**Variants of an antibody Fv against a PqqD family protein**

The target is a PqqD family protein from an Acidobacteriota bacterium, and the chain shown may be one domain of it. The binder is an antibody Fv, with heavy-chain residues prefixed H: and light-chain residues L:, each chain numbered sequentially from its first residue. Structures and outcomes alike were computed, and no measurement has confirmed the direction of any binding change.

Target sequence: MMNVLPPDVRVSPDVVFRDLEGEAVILDLASGTYFGLNAVATRVWRLLDEGRSFAFIVDAVTEEFDGVRADVERDVAALLGDLQARRLIVPAAGDASPAR

Starting design: VH: EVKLEESGGGLVQPGGSLKLSCAASGFTFGIPLVSWVRQTPDKRLELVAATILVVDKAYYPDSVKGRFTISRDRAKNTLYLQMSSLKSEDTAMYYCTREKFGLYKYSYYWGQGTLVTVSA VL: DIVMTQSQKFMSTSVGDRVTVTCKASQNIYYFVAWYQQKPGQSPKGLIYSASTRFSGVPDRFIGSGSGTDFTLTISNVQSGDLAEYFCQQTLNVLHTFGAGTKLELK

Co-folded model of the target and the binder:
Amino acid sequence: MMNVLPPDVRVSPDVVFRDLEGEAVILDLASGTYFGLNAVATRVWRLLDEGRSFAFIVDAVTEEFDGVRADVERDVAALLGDLQARRLIVPAAGDASPAR
Amino acid sequence: EVKLEESGGGLVQPGGSLKLSCAASGFTFGIPLVSWVRQTPDKRLELVAATILVVDKAYYPDSVKGRFTISRDRAKNTLYLQMSSLKSEDTAMYYCTREKFGLYKYSYYWGQGTLVTVSA
Amino acid sequence: DIVMTQSQKFMSTSVGDRVTVTCKASQNIYYFVAWYQQKPGQSPKGLIYSASTRFSGVPDRFIGSGSGTDFTLTISNVQSGDLAEYFCQQTLNVLHTFGAGTKLELK
């Protein structure tokens, strides 16, 4: 089952990221909107912050965590959907988002 | 396993102060949201303080802002709620709660509660 | 300040029935809703998170649904152990807010 995502997303400039021992949180300090990340999700966030494409992220996570690609794809899409619903990632400005 | 045990409740007069403690054990490494949630005699639930430990940022609803302060002693693994300028409306069972979110599993824990009674 | 409204404070039912508890948010909260069960003398217990996902160990007869502002908890085949108070909670931001609760009682 796959979530629908915008083609171009980026990390919101208004959030803070903190990690501790393989887990992380993303928090909008003003509104308190937040999302907790385990080790896998933290890796996804870092790749997203580097501007990597959805396909690149799925391939990297699948390899690094010895996953099943179809399961990883579904879980990453769901994670990105959750982050976007909380406005922790946002659509890009429409002309500069890399597709890697 | 996360275990949460609240203490420090009791009877206090209006205008008084009280400090609640929440002893935590079984904390896993990560980024939990921890909070204090109270349940008033009419059974309504209200979060009165929350913090995300690694960000060291506390949030309070308007009903208690300026009167309540959440804090933590890392060495004792204990969460606190300092309450001041107490009002009869603050009478409630106070629960310590912990949220842990992961990609595949979500957990939300409640302690047993500690009763605070504010009356003349 | 997201207000969560449970319009029914009490609901009467019989064992074996299907009941639906409703919860309305004052603004779009997408699917960031949890449901809790509280029995007399106990702390609340998680039933549903993310609008429709059951916590571990929660029976299949507890069904969460909805998105946006309108959410429901449906209990199919009500058991006597389901007689409790039910609360919805928004989890969009750190200042979680709760509905006032709906108490399920036997007829």
């Amino acid at each position: 089952m796959m979530n629908v995502l915008p083609p171009d997303v980026r990390v919101s400039p208004d959030v803070v990221f903190r990690d501790l021992e393989g887990e992380a949180v993303i928090l909008d300090l003003a509104s308190g909107t937040y999302f907790g990340l385990n080790a896998v999700a933290t890796r996804v966030w870092r790749l997203l912050d580097e501007g990597r494409s959805f396909a690149f992220i799925v391939d990297a996570v699948t390899e690094e965590f010895d996953g099943v690609r179809a399961d990883v794809e579904r879980d990453v899409a769901a994670l990105l959907g959750d982050l976007q619903a909380r406005r922790l990632i946002v659509p890009a400005a429409g002309d500069a988002s890399p597709a890697r | 396993e996360v275990k949460l045990e609240e203490s420090g409740g009791g009877l206090v007069q209006p205008g008084g102060s009280l400090k609640l403690s929440c002893a935590a054990s079984g904390f896993t490494f990560g980024i939990p949201l921890v909070s204090w949630v109270r349940q008033t005699p009419d059974k309504r639930l209200e979060l009165v303080a929350a913090t995300i430990l690694v960000v060291d940022k506390a949030y309070y609803p308007d009903s208690v802002k300026g009167r309540f302060t959440i804090s933590r002693d890392r060495a004792k693994n204990t969460l606190y709620l300092q309450m001041s300028s107490l009002k009869s409306e603050d009478t409630a069972m106070y629960y310590c709660t912990r949220e842990k979110f992961g990609l595949y599993k979500y957990s939300y824990y409640w302690g047993q509660g500690t009763l605070v009674t504010v009356s003349a | 300040d997201i207000v969560m409204t449970q319009s029914q404070k009490f609901m009467s039912t019989s064992v074996g029935d299907r009941v639906t508890v409703t919860c309305k948010a004052s603004q779009n909260i997408y699917y960031f809703v949890a449901w809790y069960q509280q029995k007399p003398g106990q702390s609340p217990k998680g039933l549903i998170y993310s609008a429709s996902t059951r916590f571990s160990g929660v029976p299949d007869r507890f069904i969460g649904s909805g998105s946006g502002t309108d959410f429901t908890l449906t209990i199919s085949n009500v058991q006597s152990g389901d007689l409790a108070e039910y609360f919805c909670q928004q989890t969009l931001n750190v200042l979680h807010t709760f509905g006032a609760g709906t108490k399920l009682e036997l007829k």

In its modelled pose, the starting design sat across the target's strands and the edge of a nearby helix. The heavy chain covered the strands. H:Ile31, H:Ile52, H:Val54 and H:Val55 lay over a largely apolar patch that included target Leu20, Ala24, Val25 and Leu27. H:Tyr59 rested on target Leu27 and Gly32 and hydrogen-bonded to the backbone of target Leu29. In CDR-H3, H:Glu99 hydrogen-bonded to target Tyr34, and H:Lys100 formed a salt bridge with target Glu23. The light chain reached the helix through L:Tyr30, L:Tyr31 and L:Phe32, near target Asp82, Ala85 and Arg86. Its CDR-L3 ran beside target Gly32 and Tyr34, where L:His96 made another hydrogen bond to Tyr34.

1. The first variant was L:Leu92Gly, in CDR-L3. L:Leu92 had met the target through its backbone, which hydrogen-bonded to target Arg86. The replacement was predicted to be neutral, and the starting design remained the working design. In the new model the pose shifted, and the backbone of L:Gly92 paired with that of target Tyr34 instead. H:Val55 gained target Leu29, while H:Leu33 and H:Ile52 lost Tyr34. Since the leucine side chain had made no listed contact, its removal may simply have cost little.

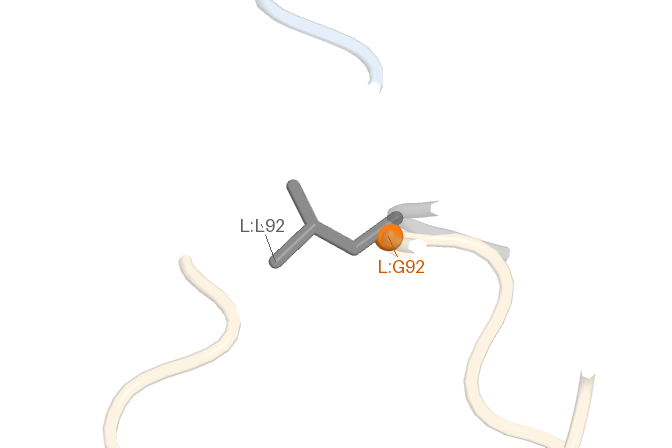
Close-up of L:Leu92Gly, with the old binder laid onto the new pose (old side chain gray, new one orange, target blue); no target residue is close enough to be drawn. Each close-up shows one of several predicted models, with close polar atoms joined by dashes; the discussion ignores those that don't recur across predictions.

2. This variant joined H:Tyr59Ser + L:Phe32Leu. H:Tyr59, in CDR-H2, had covered target Leu27 and Gly32 and bonded to the backbone of Leu29; L:Phe32, in CDR-L1, had lain against target Ala85 and Arg86. The pair was disfavored by the calculation, so neither was kept. The model could not place the variant confidently, so its new contacts cannot be read. Both replacements remove an aromatic ring, which may have weakened the interface, but the two effects cannot be separated.

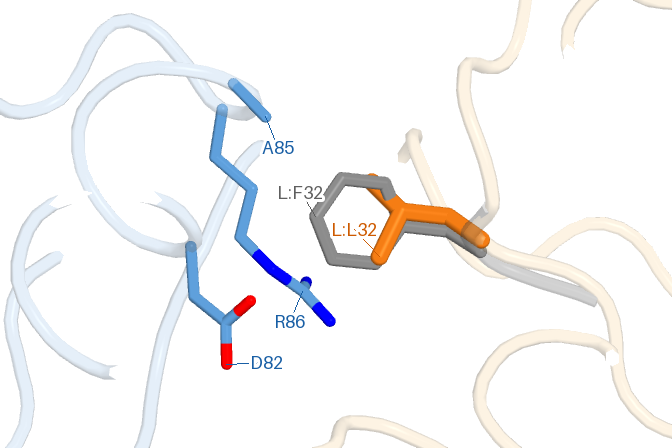
Close-up of L:Phe32Leu, with the variant laid onto the earlier design's pose, near target Asp82, Ala85 and Arg86.

3. H:Gly30Lys + H:Tyr59Ser followed. H:Gly30, in CDR-H1, had only grazed target Leu20 and Glu23, whereas H:Tyr59 had the packing and hydrogen bond already described. The variant was predicted to be deleterious, and the working design stood. Again no pose was reliable enough to show what the new residues touched. Serine is far smaller than tyrosine and probably could not cover the same apolar surface; what the lysine contributed is unknown.

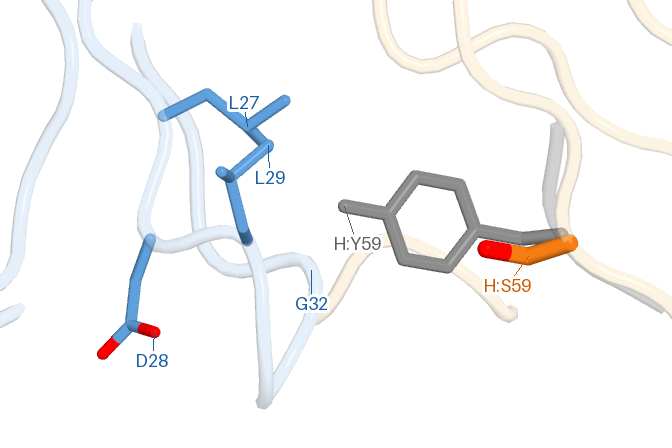
Close-up of H:Tyr59Ser, with the variant laid onto the earlier design's pose, near target Leu27, Asp28, Leu29 and Gly32.

4. Three replacements came together: H:Gly30Glu + L:Tyr30Lys + L:Tyr31Gln. H:Gly30 had little contact, L:Tyr30 lay on target Ala85, and L:Tyr31 both packed against target Asp82 and hydrogen-bonded to it. The calculation saw no real difference, and the trio was not carried forward. H:Glu30 now lay against target Leu20, L:Lys30 still covered Ala85, and L:Gln31 kept the hydrogen bond to Asp82. That preservation of contacts may explain the even result, although opposing effects could also have cancelled.

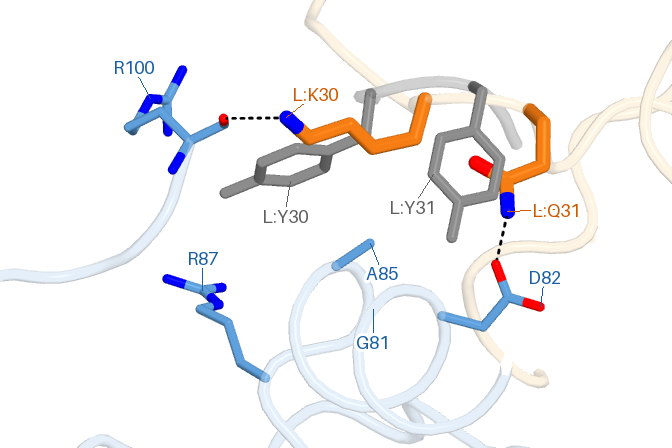
Close-up of L:Tyr30Lys and L:Tyr31Gln, near target Gly81, Asp82, Ala85 and Arg87.

5. The next variant was H:Phe101Ile + H:Leu103Gly + L:Tyr30Phe. In CDR-H3, H:Phe101 had packed on target Gly36 and H:Leu103 on target Asn38; L:Tyr30 had covered target Ala85. This combination was predicted to be beneficial and became the working design. H:Ile101 now packed on target Val25 and Tyr34, H:Gly103 made only slight contact, and L:Phe30 touched both Ala85 and Arg86. H:Tyr104 also gained Asn38. An aliphatic side chain against Val25 is a plausible source of the gain, but the three replacements were not tested apart.

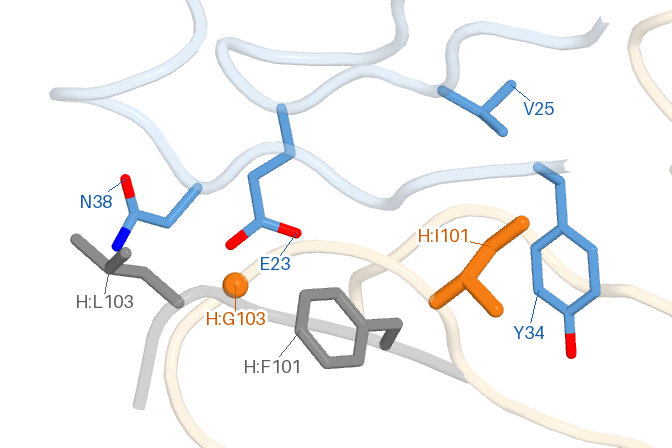
Close-up of H:Phe101Ile and H:Leu103Gly, with the old binder laid onto the new pose, near target Glu23, Val25, Tyr34 and Asn38.

6. L:Tyr31Trp was made alone. In the working design, L:Tyr31 had only brushed target Phe35, Asp82 and Arg86. The replacement was predicted to be strongly deleterious and was dropped. No confident placement was found for the variant, so its contacts say nothing about the cause. Tryptophan is larger than tyrosine, and its bulk may not be accommodated here.

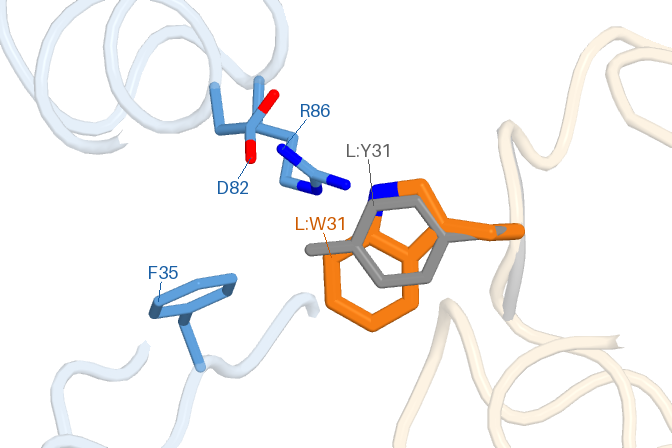
Close-up of L:Tyr31Trp, with the variant laid onto the earlier design's pose, near target Phe35, Asp82 and Arg86.

7. Next to it, L:Phe30Trp was tried. L:Phe30 had packed on target Ala85 and Arg86. The calculation rated the two versions about equal, and phenylalanine stayed. L:Trp30 kept Ala85 but no longer packed on Arg86. One aromatic ring had replaced another, which may be why so little changed.

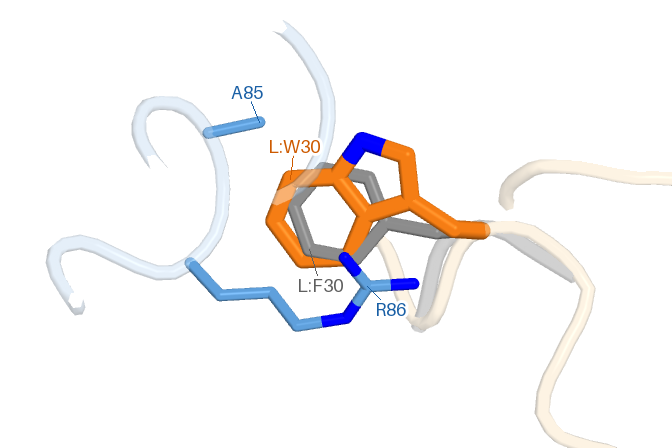
Close-up of L:Phe30Trp, near target Ala85 and Arg86.

8. Two neighbors in CDR-L3 changed in L:Thr91Ile + L:Leu92Gln. The backbone of L:Thr91 had hydrogen-bonded to target Tyr34, while L:Leu92 packed on target Thr33 and paired backbone to backbone with Tyr34. The variant was disfavored, and the working design was unchanged. L:Gln92 kept both of its predecessor's contacts, but L:Ile91 lost its hydrogen bond. The pose also shifted: L:Asn93 gained hydrogen bonds to target Ser31 and Thr33, while H:Ile31 lost Asp19 and Ala24, and H:Leu33 lost Tyr34. Those losses may have outweighed the gains, with neither replacement singled out.

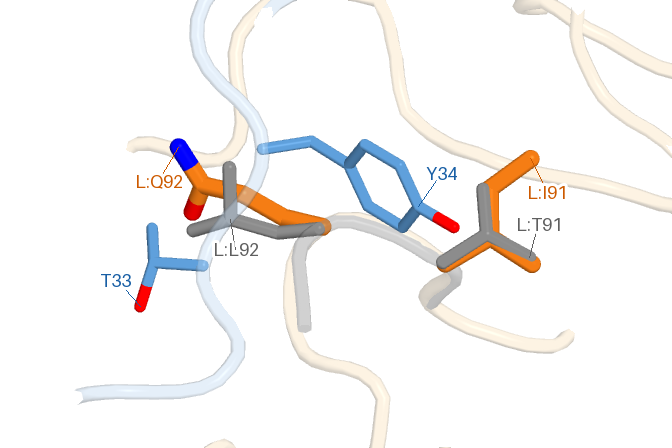
Close-up of L:Leu92Gln and L:Thr91Ile, with the old binder laid onto the new pose, near target Thr33 and Tyr34.

9. H:Lys57Tyr + L:Leu92Gly came next. H:Lys57, in CDR-H2, had packed on target Leu29; L:Leu92 had the contacts with Thr33 and Tyr34 just described. The pair was favored by the calculation, and both replacements were carried forward. H:Tyr57 still covered Leu29, the backbone of L:Gly92 now bonded to target Arg86, and H:Val55 lost target Val16. An uncharged aromatic ring may suit Leu29 better than lysine does. L:Leu92Gly had been neutral in the starting design, which hints at a role for H:Tyr57, but the background had since changed.

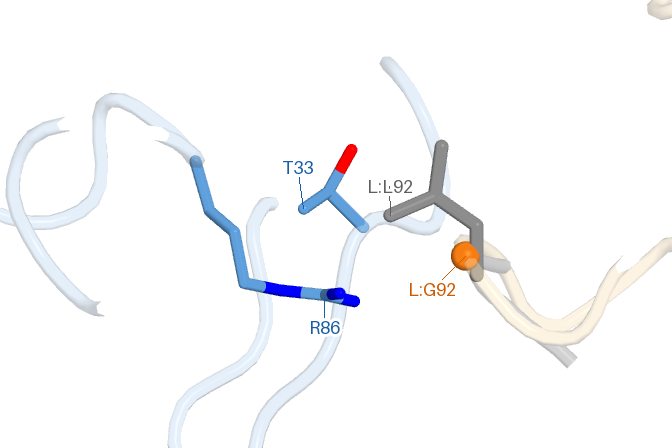
Close-up of L:Leu92Gly, near target Thr33 and Arg86.

10. The same light-chain position changed again in L:Gly92Asn. L:Gly92 had offered only its backbone, hydrogen-bonded to target Arg86. The replacement was predicted to be beneficial, and asparagine entered the working design. The backbone bond remained, and a further hydrogen bond to Arg86 appeared, although H:Gly103 lost its backbone bond to target Glu23. As this was a single replacement, the predicted gain belongs to it, probably because asparagine has a polar side chain to offer the arginine.

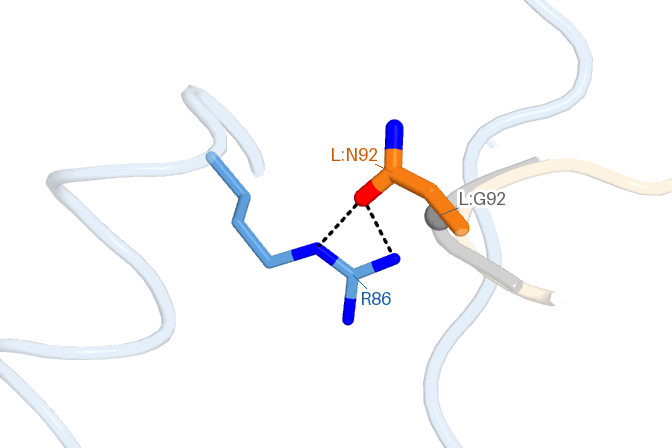
Close-up of L:Gly92Asn, near target Arg86.

11. The following variant was H:Tyr57Pro + H:Gly102Leu + H:Gly103Arg. H:Tyr57 had packed on target Leu29, while the two glycines had lightly touched a region around target Glu23, Leu37 and Asn38. The trio was predicted to be strongly deleterious and was rejected. H:Pro57 barely met Leu29, H:Leu102 had no lasting contact, and H:Arg103 only skimmed target Asp19. The pose moved, and H:Ile31 lost Leu20, Ala24 and Val25. Larger side chains in place of the glycines may have disturbed the fit, but the blame cannot be divided.

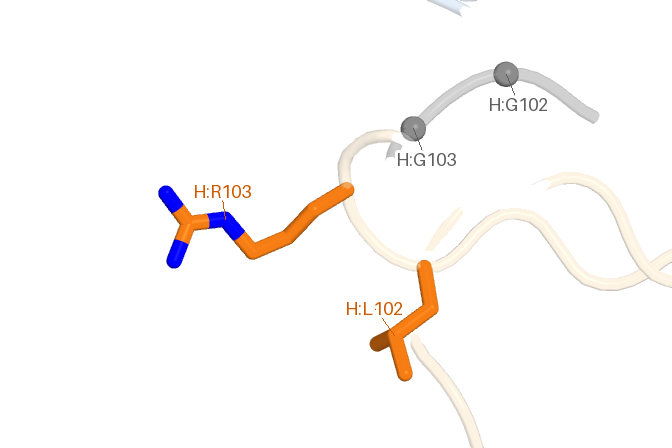
Close-up of H:Gly103Arg and H:Gly102Leu, with the old binder laid onto the new pose; no target residue is close enough to be drawn.

12. H:Tyr59Lys tested the CDR-H2 tyrosine by itself. H:Tyr59 had packed on target Leu27, Leu29 and Gly32 and bonded to the backbone of Leu29. Lysine was predicted to be deleterious, and tyrosine was retained. H:Lys59 made no steady contact with the target. H:Tyr57 gained Leu27, but H:Ile31 and H:Ile101 both lost Val25. A charged, flexible side chain is probably a poor substitute for an aromatic one on this mostly apolar surface.

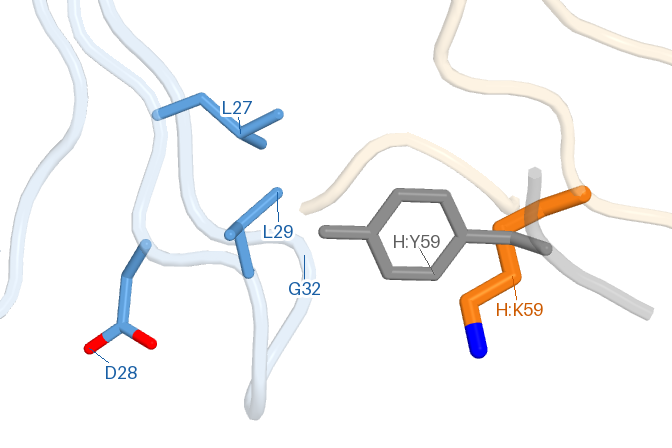
Close-up of H:Tyr59Lys, near target Leu27, Asp28, Leu29 and Gly32.

13. L:His96Val was another single replacement. L:His96, in CDR-L3, had hydrogen-bonded to target Tyr34. The calculation disfavored valine, so histidine stayed. L:Val96 had no steady target contact, and the neighboring links to Tyr34 from H:Glu99 packing and the L:Thr91 backbone also disappeared. Valine's side chain cannot hydrogen-bond, which likely accounts for at least part of the predicted loss.

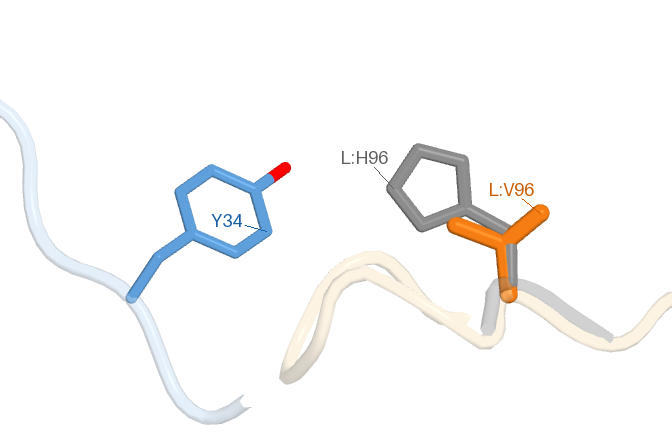
Close-up of L:His96Val, near target Tyr34.

14. H:Val55Phe + H:Glu99Val paired a CDR-H2 position with one in CDR-H3. H:Val55 had packed on target Leu27; H:Glu99 had both packed on and hydrogen-bonded to target Tyr34. The variant was predicted to be deleterious and was set aside. H:Phe55 reached more of the target, touching Val16, Phe17, Arg18, Val25 and Leu27, whereas H:Val99 touched nothing steadily. Losing the polar link to Tyr34 may have outweighed the added packing, though the pair leaves this open.

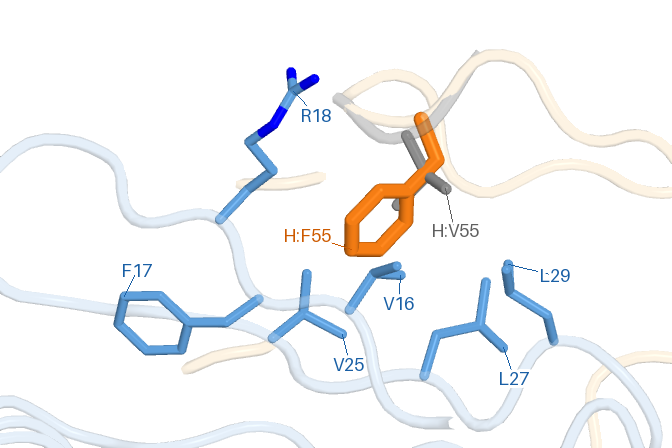
Close-up of H:Val55Phe, near target Val16, Phe17, Arg18, Val25 and Leu27.

15. H:Val55Phe returned in H:Val55Phe + H:Gly102Pro + L:Thr91Asp. H:Val55 had packed on Leu27, H:Gly102 had lightly touched target Glu23, Gly36 and Leu37, and the backbone of L:Thr91 had bonded to Tyr34. This combination, too, was disfavored, and the working design remained as it was. H:Phe55 made the same broad set of contacts as before, and H:Pro102 packed on Glu23, but L:Asp91 lost the hydrogen bond and barely met Tyr34. That loss may have contributed; the contacts do not settle which replacement mattered most.

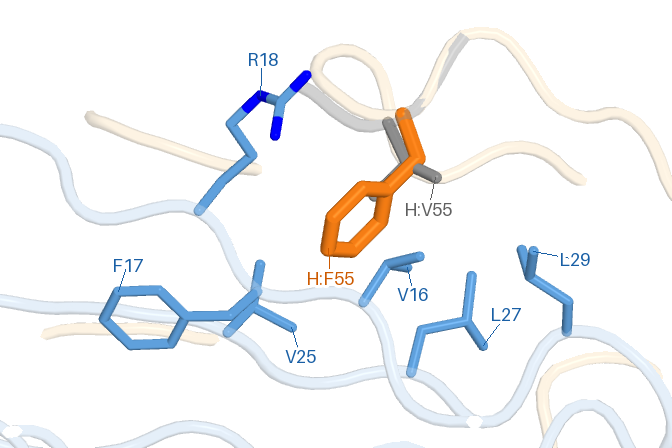
Close-up of H:Val55Phe, here made alongside H:Gly102Pro and L:Thr91Asp, near target Val16, Phe17, Arg18, Val25 and Leu27.

The best design overall was therefore the one reached with L:Gly92Asn. It differs from the start by H:Lys57Tyr, H:Phe101Ile, H:Leu103Gly, L:Tyr30Phe and L:Leu92Asn, and is predicted to be much better than the starting design, with moderate confidence in its interface.

Final design: VH: EVKLEESGGGLVQPGGSLKLSCAASGFTFGIPLVSWVRQTPDKRLELVAATILVVDYAYYPDSVKGRFTISRDRAKNTLYLQMSSLKSEDTAMYYCTREKIGGYKYSYYWGQGTLVTVSA VL: DIVMTQSQKFMSTSVGDRVTVTCKASQNIFYFVAWYQQKPGQSPKGLIYSASTRFSGVPDRFIGSGSGTDFTLTISNVQSGDLAEYFCQQTNNVLHTFGAGTKLELK

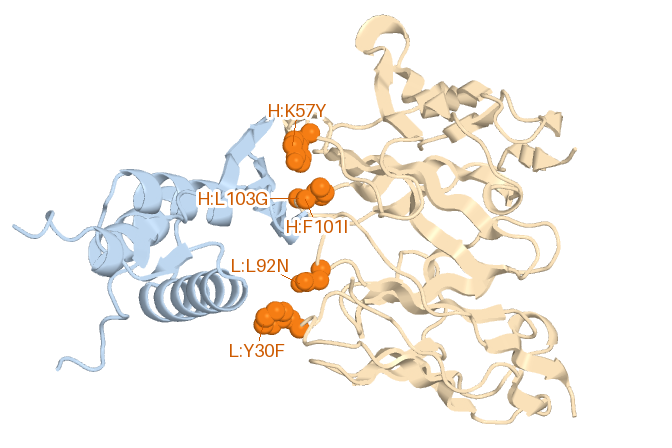
The whole final complex, with the target pale blue, the binder pale orange, and the side chains that differ from the start shown as orange spheres.

What the predictions favor is an apolar heavy-chain surface joined to a few well-placed polar contacts. The clearest heavy-chain position is H:59, where tyrosine covers target Leu27, Leu29 and Gly32 and bonds to the Leu29 backbone. Lysine alone was disfavored there, as was serine in two combinations. Around it, H:Ile31, H:Ile52 and H:Ile101 cover Val25 and its neighbors, and H:Tyr57 covers Leu29, though isoleucine at 101 and tyrosine at 57 were each favored only in company.

Target Tyr34 wants polar partners. L:His96 is supported by a single replacement; H:Glu99 and the backbone bond of L:Thr91 are supported only by combinations. Near Arg86, L:92 favors asparagine, with glycine a workable but lesser choice. L:30 seems tolerant, since phenylalanine and tryptophan scored alike and lysine passed within a neutral trio. L:31 accepted glutamine in that same trio, but tryptophan is best avoided.

The predictions also advise caution about filling H:102 and H:103 with larger residues, or enlarging H:Val55 to phenylalanine. Every such variant was disfavored, but always with other changes present. The phenylalanine carries a broader lesson: touching more of the target did not ensure a better predicted result.